# Interface mutations in a minibinder against a Bifidobacterium ImmA/IrrE metallo-endopeptidase

The binder covers a patch of strands and neighbouring loops on an ImmA/IrrE family metallo-endopeptidase from Bifidobacterium. The strands present aromatic and aliphatic side chains alongside charged ones. One loop is rich in glutamine, and another carries cysteine, serine, proline and tyrosine.

Target sequence: MNVTYDDLLREASNSGIRVEECQLQQGLCGFYYEPKHLIVLDETMLDFQKRCTLCHELVHAHNHDQGCSPYGSKAERRARLYTALRLINPHEYAIAERMYGADSYLIACELDVTVQVIEDYKNWLHENVAPPALQHQQGE

Starting binder, 94 residues: FVNFEDFEVDENTTYRQLKNKVRWARDYIQQAEALMRIMPKENQAQIAKDKRRLEKIHRRLLRLYLAMKARRRANGESDDDDADDEFLYYRPQR

Predicted structure:
Amino acid sequence: MNVTYDDLLREASNSGIRVEECQLQQGLCGFYYEPKHLIVLDETMLDFQKRCTLCHELVHAHNHDQGCSPYGSKAERRARLYTALRLINPHEYAIAERMYGADSYLIACELDVTVQVIEDYKNWLHENVAPPALQHQQGE
Amino acid sequence: FVNFEDFEVDENTTYRQLKNKVRWARDYIQQAEALMRIMPKENQAQIAKDKRRLEKIHRRLLRLYLAMKARRRANGESDDDDADDEFLYYRPQR
């Protein structure tokens, strides 16, 4: 069963995290403000963008992150990874990849997520898929 | 709220790193503006102080970025990042 935006809002509420929407300038989707346990989302985003962004900011909130480093910080990499793993159903991804090949844009459209989520999921697959035979040979 | 050390630059800072720092400074200014619209006034003094510091940092970094961009164009170098330069600026608070 796929995680919905309402599921994410319920999760925020159950964890004492406020979610507010307001207009942000283009290029800023949302952020988490730890001192007040507050997530702010850009109100002008499409539904699938809000879902991905809220999931991402919830990772920051659950880890009590303060601010985002402008470069691939551990906190930002963790938020991107967990968002991808949480929002991508492996079975649905496999079907979409069979249909569209390596086209991350078409896969993202099919799975109703951002292209970034698909790219992060593909990166996780490339780094974490190892042949079972290699794992058994370590035991020798 | 903001790790200001993230905005330090030196002779080893690349063109792309500098552009990223300009954009992140702009994004933090936008975050401060949004927070000031949402938060009670007693919470705003520190946010406003951080915003003013970010505005100074943003102006300095933007000047450095534009100078480096002009040098690269004079040397015949092109950069795909030119298409998104509009995300390097912010509108002042109302």

The binder lays its first helix across this surface, from target Pro70 and Tyr71, past the Gln23 to Leu28 loop, to strand residues Phe31, Tyr33 and Val40. Binder loops add further contacts. None of these binders has been made or assayed, so every structure and binding effect is a prediction. Each design is built on and compared with the working design, the best sequence up to that point, and all mutations are in the binder.

## 1. Gln30→Ile

With Gln30→Ile, in the first helix, predicted binding is improved. The glutamine hydrogen-bonds to the backbone of target Gln25 and rests against Gln25 and Leu28. Isoleucine gives up the hydrogen bond but keeps both neighbours and adds target Gln26, against which binder Arg26 now also settles. A branched nonpolar side chain seems to gain more in fit along this loop than the polar bond provides. Ile30 enters the working design.

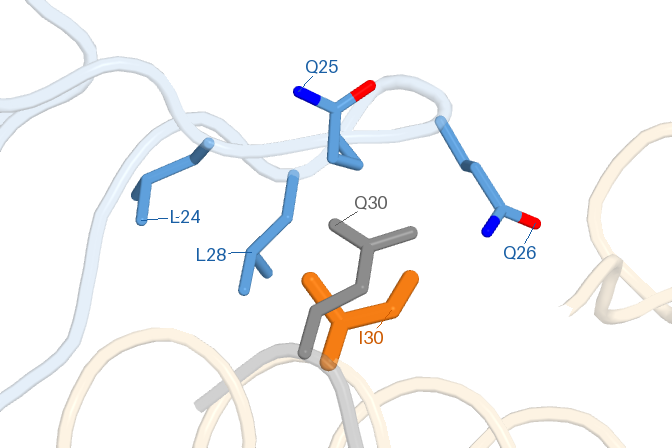
Gln30→Ile, with the old side chain in gray, the new one in orange, and target Leu24, Gln25, Gln26 and Leu28 in blue. These views use one predicted model apiece and draw its polar contacts as dashes; a bond that most other predictions lack is treated as absent in the text.

## 2. Ile30→Asn

Ile30→Asn is predicted to weaken binding. Asparagine retains contact with target Gln25 but loses Gln26 and Leu28, and binder Gln93 also parts from Gln25. More polar than isoleucine and shorter than glutamine, it probably covers the target leucine less well than either. Ile30 stays.

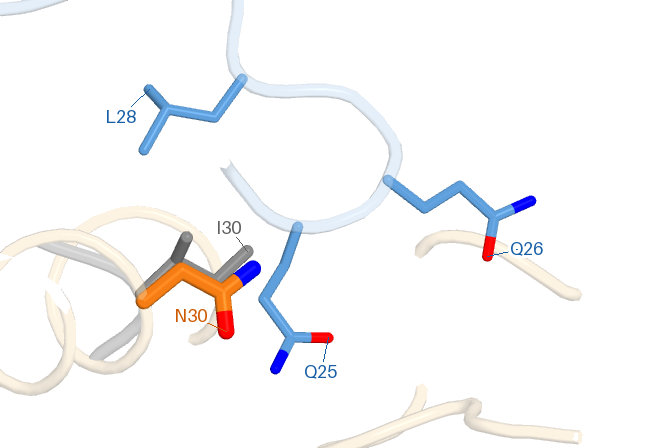
Ile30→Asn beside target Gln25, Gln26 and Leu28.

## 3. Ala34→Gly

Predicted affinity falls sharply with Ala34→Gly. In the working design this helical alanine sets its methyl group against the ring of target Phe31. The glycine variant cannot be placed reliably on the target, so its contacts are unknown. Losing the methyl group may leave a gap at the interface, and glycine's flexibility may also destabilize the helix. Ala34 is retained.

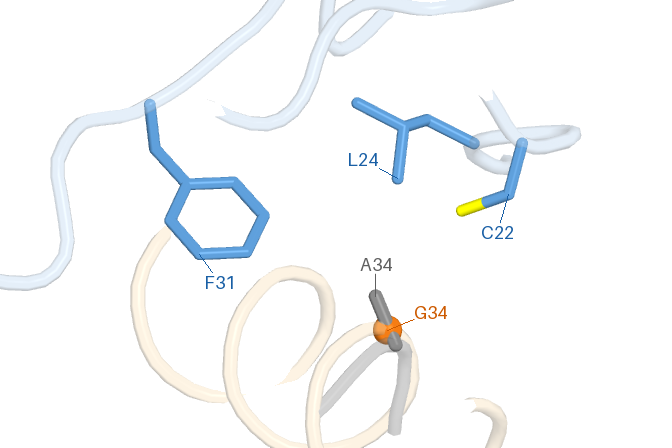
Ala34→Gly, laid onto the working design's pose, near target Cys22, Leu24 and Phe31.

## 4. Arg91→Asn

Arg91→Asn, in the loop near the binder's C-terminus, leaves predicted binding essentially unchanged. Both residues hydrogen-bond to target Gln26 through their own backbone. Such a bond needs no particular side chain, which may explain why arginine's length and charge are not missed. The mutation is not carried forward.

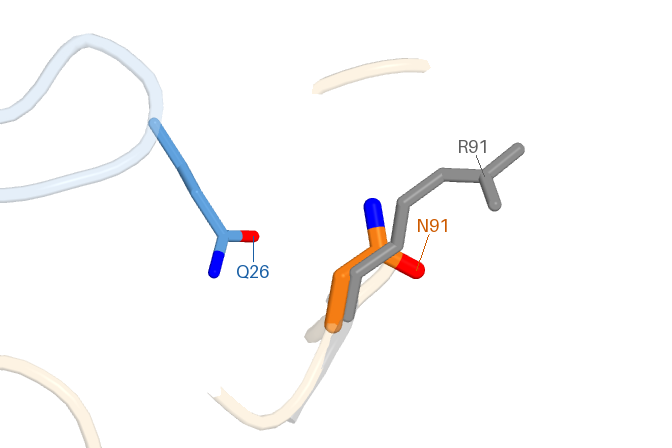
Arg91→Asn next to target Gln26.

## 5. Gln31→His

Computed binding goes down steeply with Gln31→His. Binder Gln31 lies against target Phe31, about one helical turn from binder Ala34. The histidine design yields no dependable model of the complex, so contacts cannot explain the loss. One possibility is that a rigid imidazole does not fit where a flexible glutamine can bend around the aromatic ring. The working design keeps Gln31.

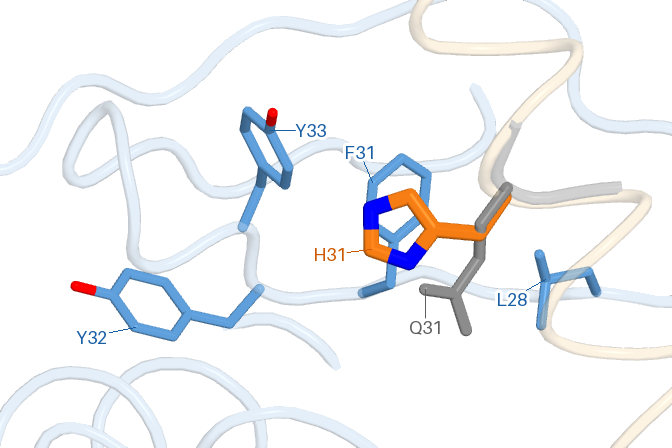
Gln31→His, superimposed on the working design's pose, with target Leu28, Phe31, Tyr32 and Tyr33.

## 6. Met39→Leu

Met39→Leu is predicted to strengthen binding greatly. From the loop just after the first helix, methionine contacts target Lys36, whereas leucine meets Tyr33 as well. Elsewhere, binder Arg23 gains a hydrogen bond to the backbone of target Gly27, and binder Ile30 and Phe87 pick up target Leu24 and Gln26, respectively. Binder Arg26 loses its packing with target Gln26, as does binder Gln93 with target Gln25.

Leucine is branched and less flexible than methionine, and may sit more snugly between the tyrosine ring and the lysine's hydrocarbon stem. The distant changes suggest that a small shift of the whole binder could also contribute. Leu39 is carried forward.

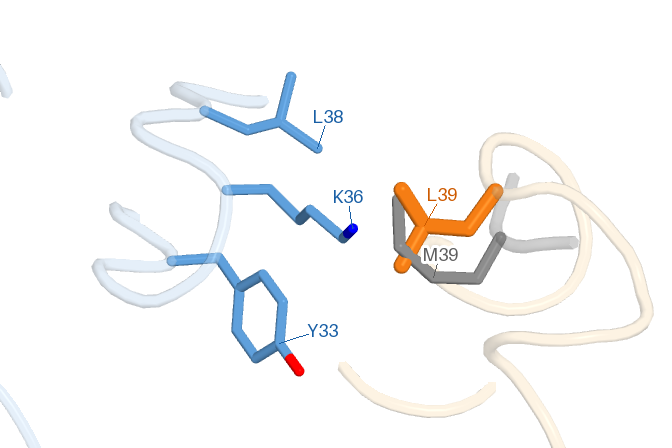
Met39→Leu among target Tyr33, Lys36 and Leu38.

## 7. Tyr28→Phe

Predicted affinity holds about level with Tyr28→Phe, in the first helix. Removing the hydroxyl removes a hydrogen bond to the backbone of target Cys68, and the ring instead lies against Gly67 and Ser69. Nearby, binder Trp24 exchanges target Ser69 for Tyr71. Either the hydrogen bond is worth little or the new packing offsets its loss. Phenylalanine is not adopted.

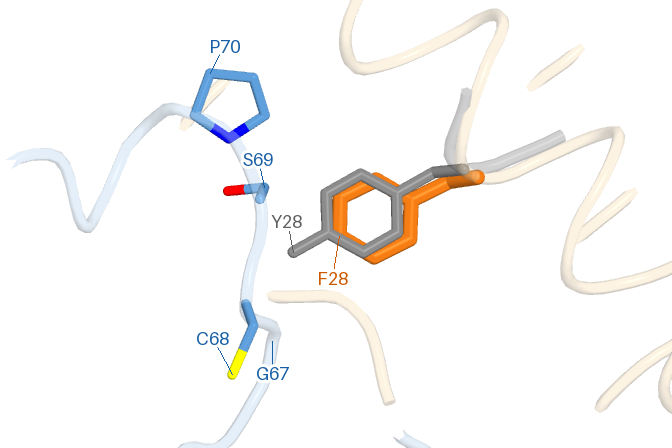
Tyr28→Phe alongside target Gly67, Cys68, Ser69 and Pro70.

## 8. Phe87→Leu and Arg91→Glu

Together, Phe87→Leu and Arg91→Glu are predicted to boost binding. Both lie in the binder's C-terminal loop. Phenylalanine contacts target Gln26 and Gly27, while the smaller leucine keeps only Gln26. The backbone of binder residue 91, which at this stage hydrogen-bonds to target Gln25, holds that bond through the charge reversal. These contacts do not account for the gain, and neither mutation can be credited alone. Both join the working design.

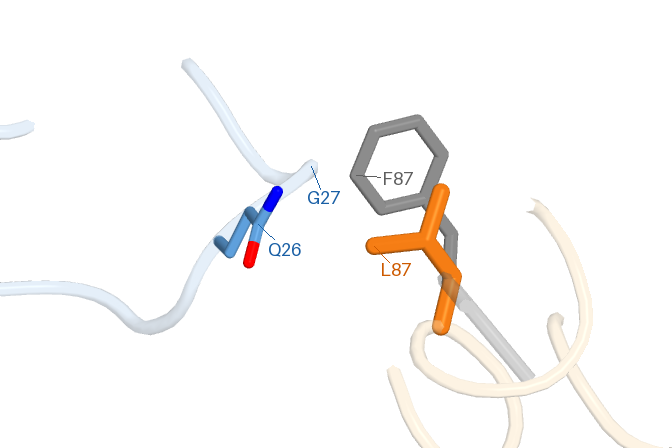
Phe87→Leu beside target Gln26 and Gly27.

## 9. Leu35→Met

With Leu35→Met, predicted binding is reduced. Either side chain reaches from the first helix to target Phe31 and Tyr33, so no lost partner explains the difference. Leucine's branched end may match these rings more closely, and methionine has more conformational freedom to give up on binding. Leu35 remains.

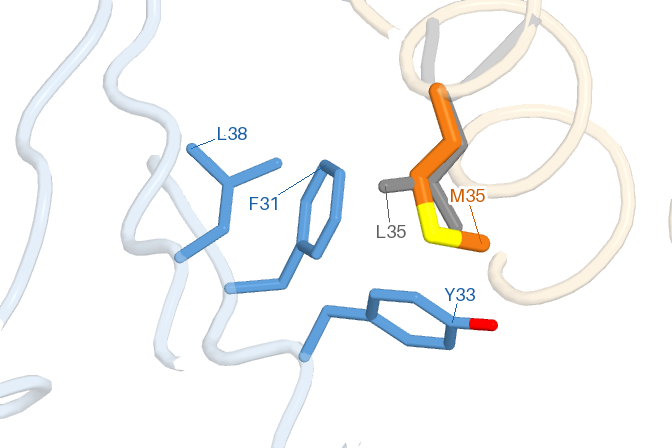
Leu35→Met facing target Phe31, Tyr33 and Leu38.

## 10. Arg23→Met and Ile30→His

Combining Arg23→Met with Ile30→His, both in the first helix, is predicted to diminish binding severely. The arginine hydrogen-bonds to the backbone of target Gly27 and to Tyr71, and also leans on that tyrosine. Methionine lacks these hydrogen-bond donors and makes no lasting contact. Histidine at position 30 keeps target Gln25 but loses Leu24 and Leu28, and the backbone bond from binder Glu91 to target Gln25 disappears.

Polar anchoring and nonpolar packing are lost at once, so the share of each mutation is unknown. Neither is kept.

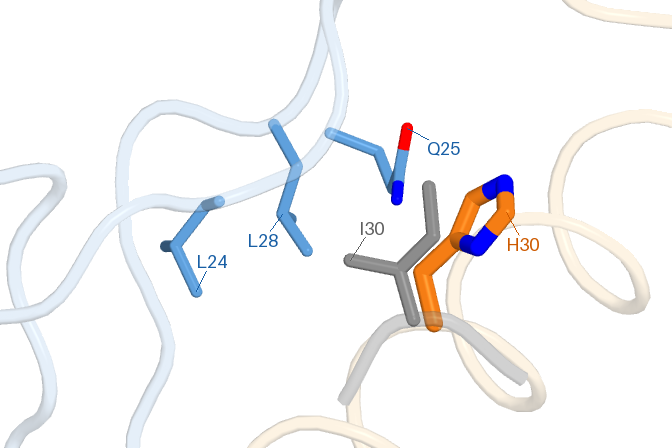
Ile30→His with target Leu24, Gln25 and Leu28.

## 11. Trp24→His

Computed binding stays about the same after Trp24→His. The tryptophan extends from the first helix onto target Ser69 and Pro70, whereas the smaller histidine only grazes these residues and Tyr71. Broad aromatic coverage of this loop therefore appears to add little at this position. The working design retains Trp24.

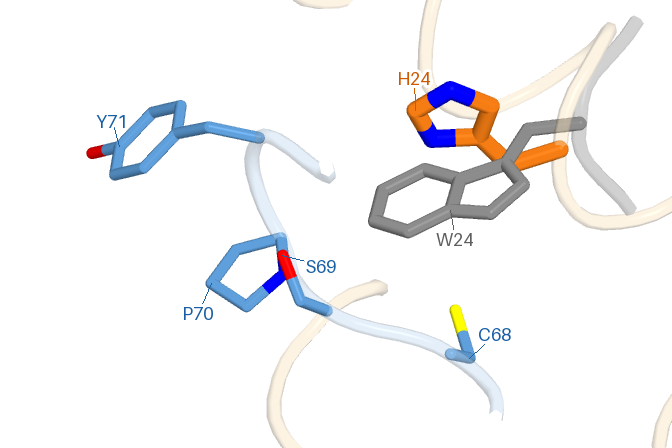
Trp24→His near target Cys68, Ser69, Pro70 and Tyr71.

## 12. Asn3→Lys and Ala34→Met

Predicted binding is greatly reduced when Asn3→Lys and Ala34→Met are made together. Asn3, in the binder's N-terminal loop, has no persistent partner on the target, while Ala34 sits directly against target Phe31. The variant's placement is too uncertain to assign contacts. A likely reading is that methionine overfills a space suited to a methyl group, although an effect of the lysine cannot be excluded. Taken with the glycine result, this suggests a narrow size tolerance at position 34. Both mutations are dropped.

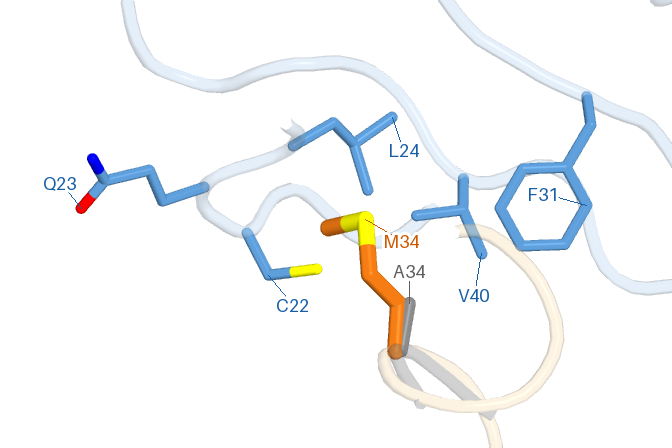
Ala34→Met, overlaid on the working design's pose, with target Cys22, Gln23, Leu24, Phe31 and Val40.

## 13. Ile38→Lys

Ile38→Lys brings a large fall in predicted affinity. At the end of the first helix, isoleucine rests on target strand residues Glu20 and Val40. No trustworthy bound arrangement emerges for the lysine design. Although lysine could in principle pair with Glu20, it would bring a charge close to the target's nonpolar Leu38 and Val40 and its positive Arg18, which may be the greater cost. Ile38 stays.

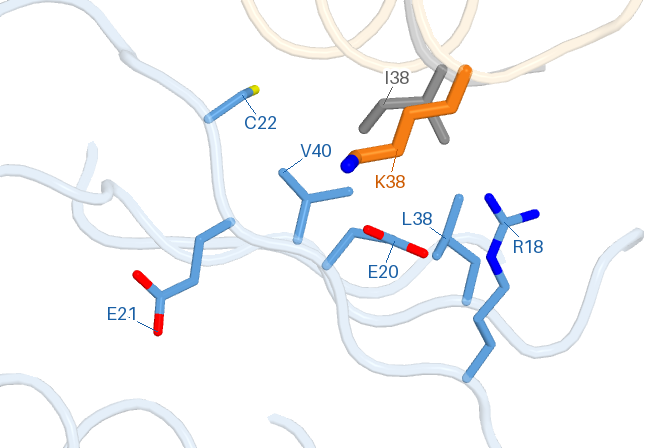
Ile38→Lys, placed in the working design's pose, near target Arg18, Glu20, Leu38 and Val40.

## 14. Tyr28→Lys

Computed binding goes up with Tyr28→Lys. In the working design, the tyrosine hydrogen-bonds to the backbone of target Gly67 and Cys68. Lysine merely brushes Gly67, while binder Asp6 gains contact with target Ser69.

The lysine's own contacts do not explain the improvement. Phenylalanine also gives up the hydrogen bonding, without benefit, so the gain may come from removing the ring or adding a charge, perhaps by letting the binder's N-terminal loop approach the target. Lys28 is carried forward.

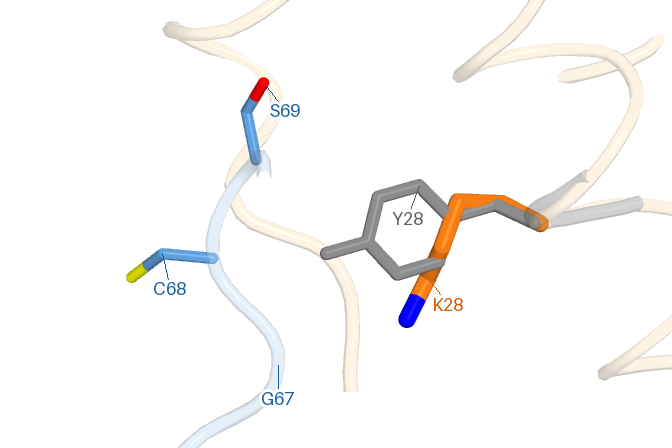
Tyr28→Lys beside target Gly67, Cys68 and Ser69.

## 15. Asn3→Gly

Asn3→Gly has no appreciable effect on predicted binding. The asparagine now makes a glancing contact with target Cys68, and glycine has no regular partner. This loop side chain seems to contribute little, in keeping with its place at the edge of the interface. Asn3 is retained.

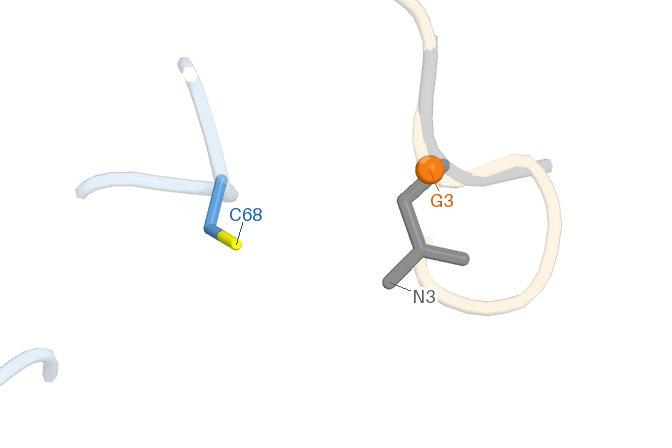
Asn3→Gly near target Cys68.

## 16. Ile30→Trp and Leu87→Ser

The pair Ile30→Trp and Leu87→Ser is predicted to weaken binding. Tryptophan keeps target Gln25 and Leu28 but trades Leu24 for Gln26, while serine loses the leucine's contact with Gln26. Binder Trp24 and Gln31 gain packing with target Tyr71 and Leu28, respectively. However, binder Arg23, Arg26 and Glu91 lose their hydrogen bonds to the target's Gln25 to Gly27 stretch.

The bulky indole may displace this target loop, or serine may loosen the binder loop beside it. The design does not separate these effects, and neither mutation is adopted.

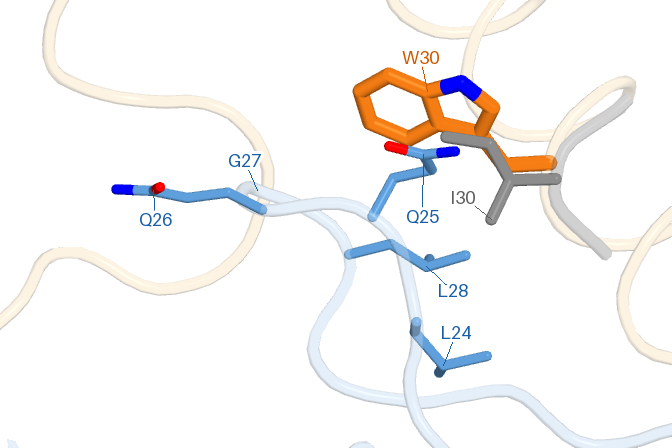
Ile30→Trp along the target loop from Leu24 to Leu28.

## 17. Ile38→Val

Predicted binding is effectively unchanged by Ile38→Val. One carbon smaller, valine no longer rests on target Glu20 and Val40 and only skims Arg18 and Leu38. Set against the lysine result, this suggests that a compact nonpolar side chain matters more here than the exact contacts. The working design keeps isoleucine.

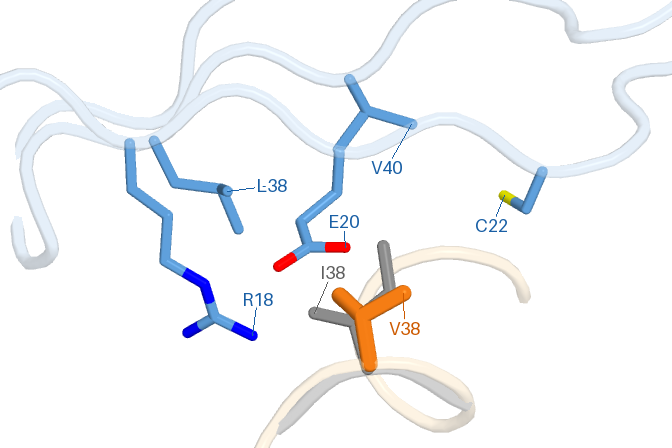
Ile38→Val with target Arg18, Glu20, Cys22, Leu38 and Val40.

## 18. Glu86→Met

With Glu86→Met, predicted affinity remains much as before. Both side chains make only light contact with target Gln26 from the binder's C-terminal loop. The position probably lies too far toward the rim for its charge or hydrophobicity to matter much. The mutation is not kept.

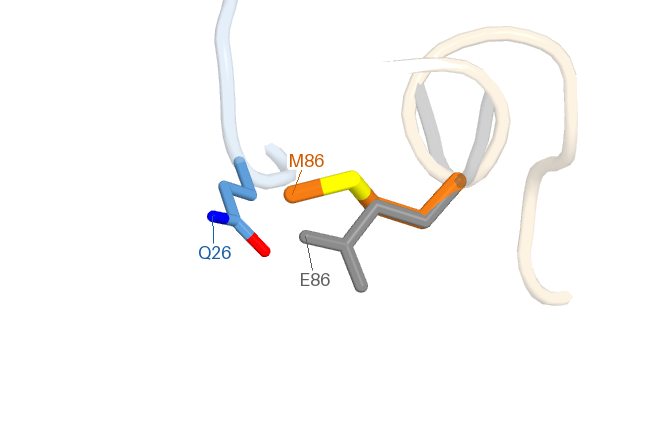
Glu86→Met next to target Gln26.

## The final design

Design 14 is the best overall, carrying Tyr28→Lys, Gln30→Ile, Met39→Leu, Phe87→Leu and Arg91→Glu. Its predicted binding is greatly improved over the start, and its interface is modelled with confidence.

Final sequence: FVNFEDFEVDENTTYRQLKNKVRWARDKIIQAEALMRILPKENQAQIAKDKRRLEKIHRRLLRLYLAMKARRRANGESDDDDADDELLYYEPQR

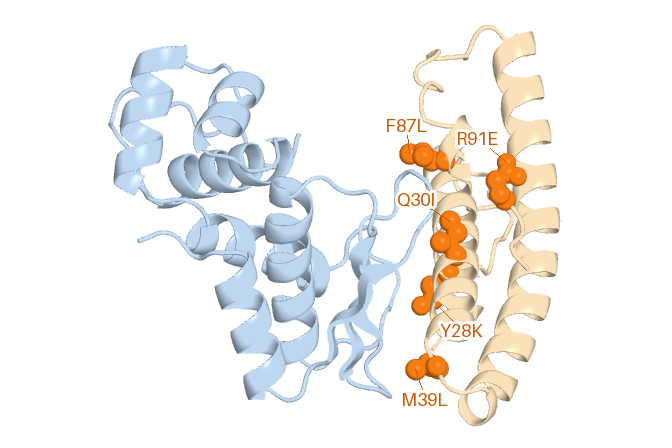
The whole final complex, with the target in pale blue, the binder in pale orange and side chains that differ from the start as orange spheres.

## What the target wants from a binder

The predictions favor a helix that fits closely over target Phe31, Tyr33 and Val40. On the binder, this means glutamine at 31, alanine at 34, leucine rather than methionine at 35 and at loop position 39, and isoleucine or valine at 38. Against the target's glutamine-rich loop, they favor isoleucine at binder position 30, covering target Leu24 and Leu28. Binder Arg23, Arg26 and Arg37 hydrogen-bond to that loop's backbone and appear worth preserving, though none is mutated alone.

Toward the edges, lysine is favored over an aromatic ring at binder position 28, and Leu87 with Glu91 is favored as a pair. The binder tolerates glycine at 3, histidine at 24 and methionine at 86.

The single mutations that most reduce predicted binding are histidine at 31, glycine at 34 and lysine at 38, with a smaller penalty for asparagine at 30. Paired mutations also argue, less directly, against methionine at 23 or 34, histidine or tryptophan at 30, and serine at 87.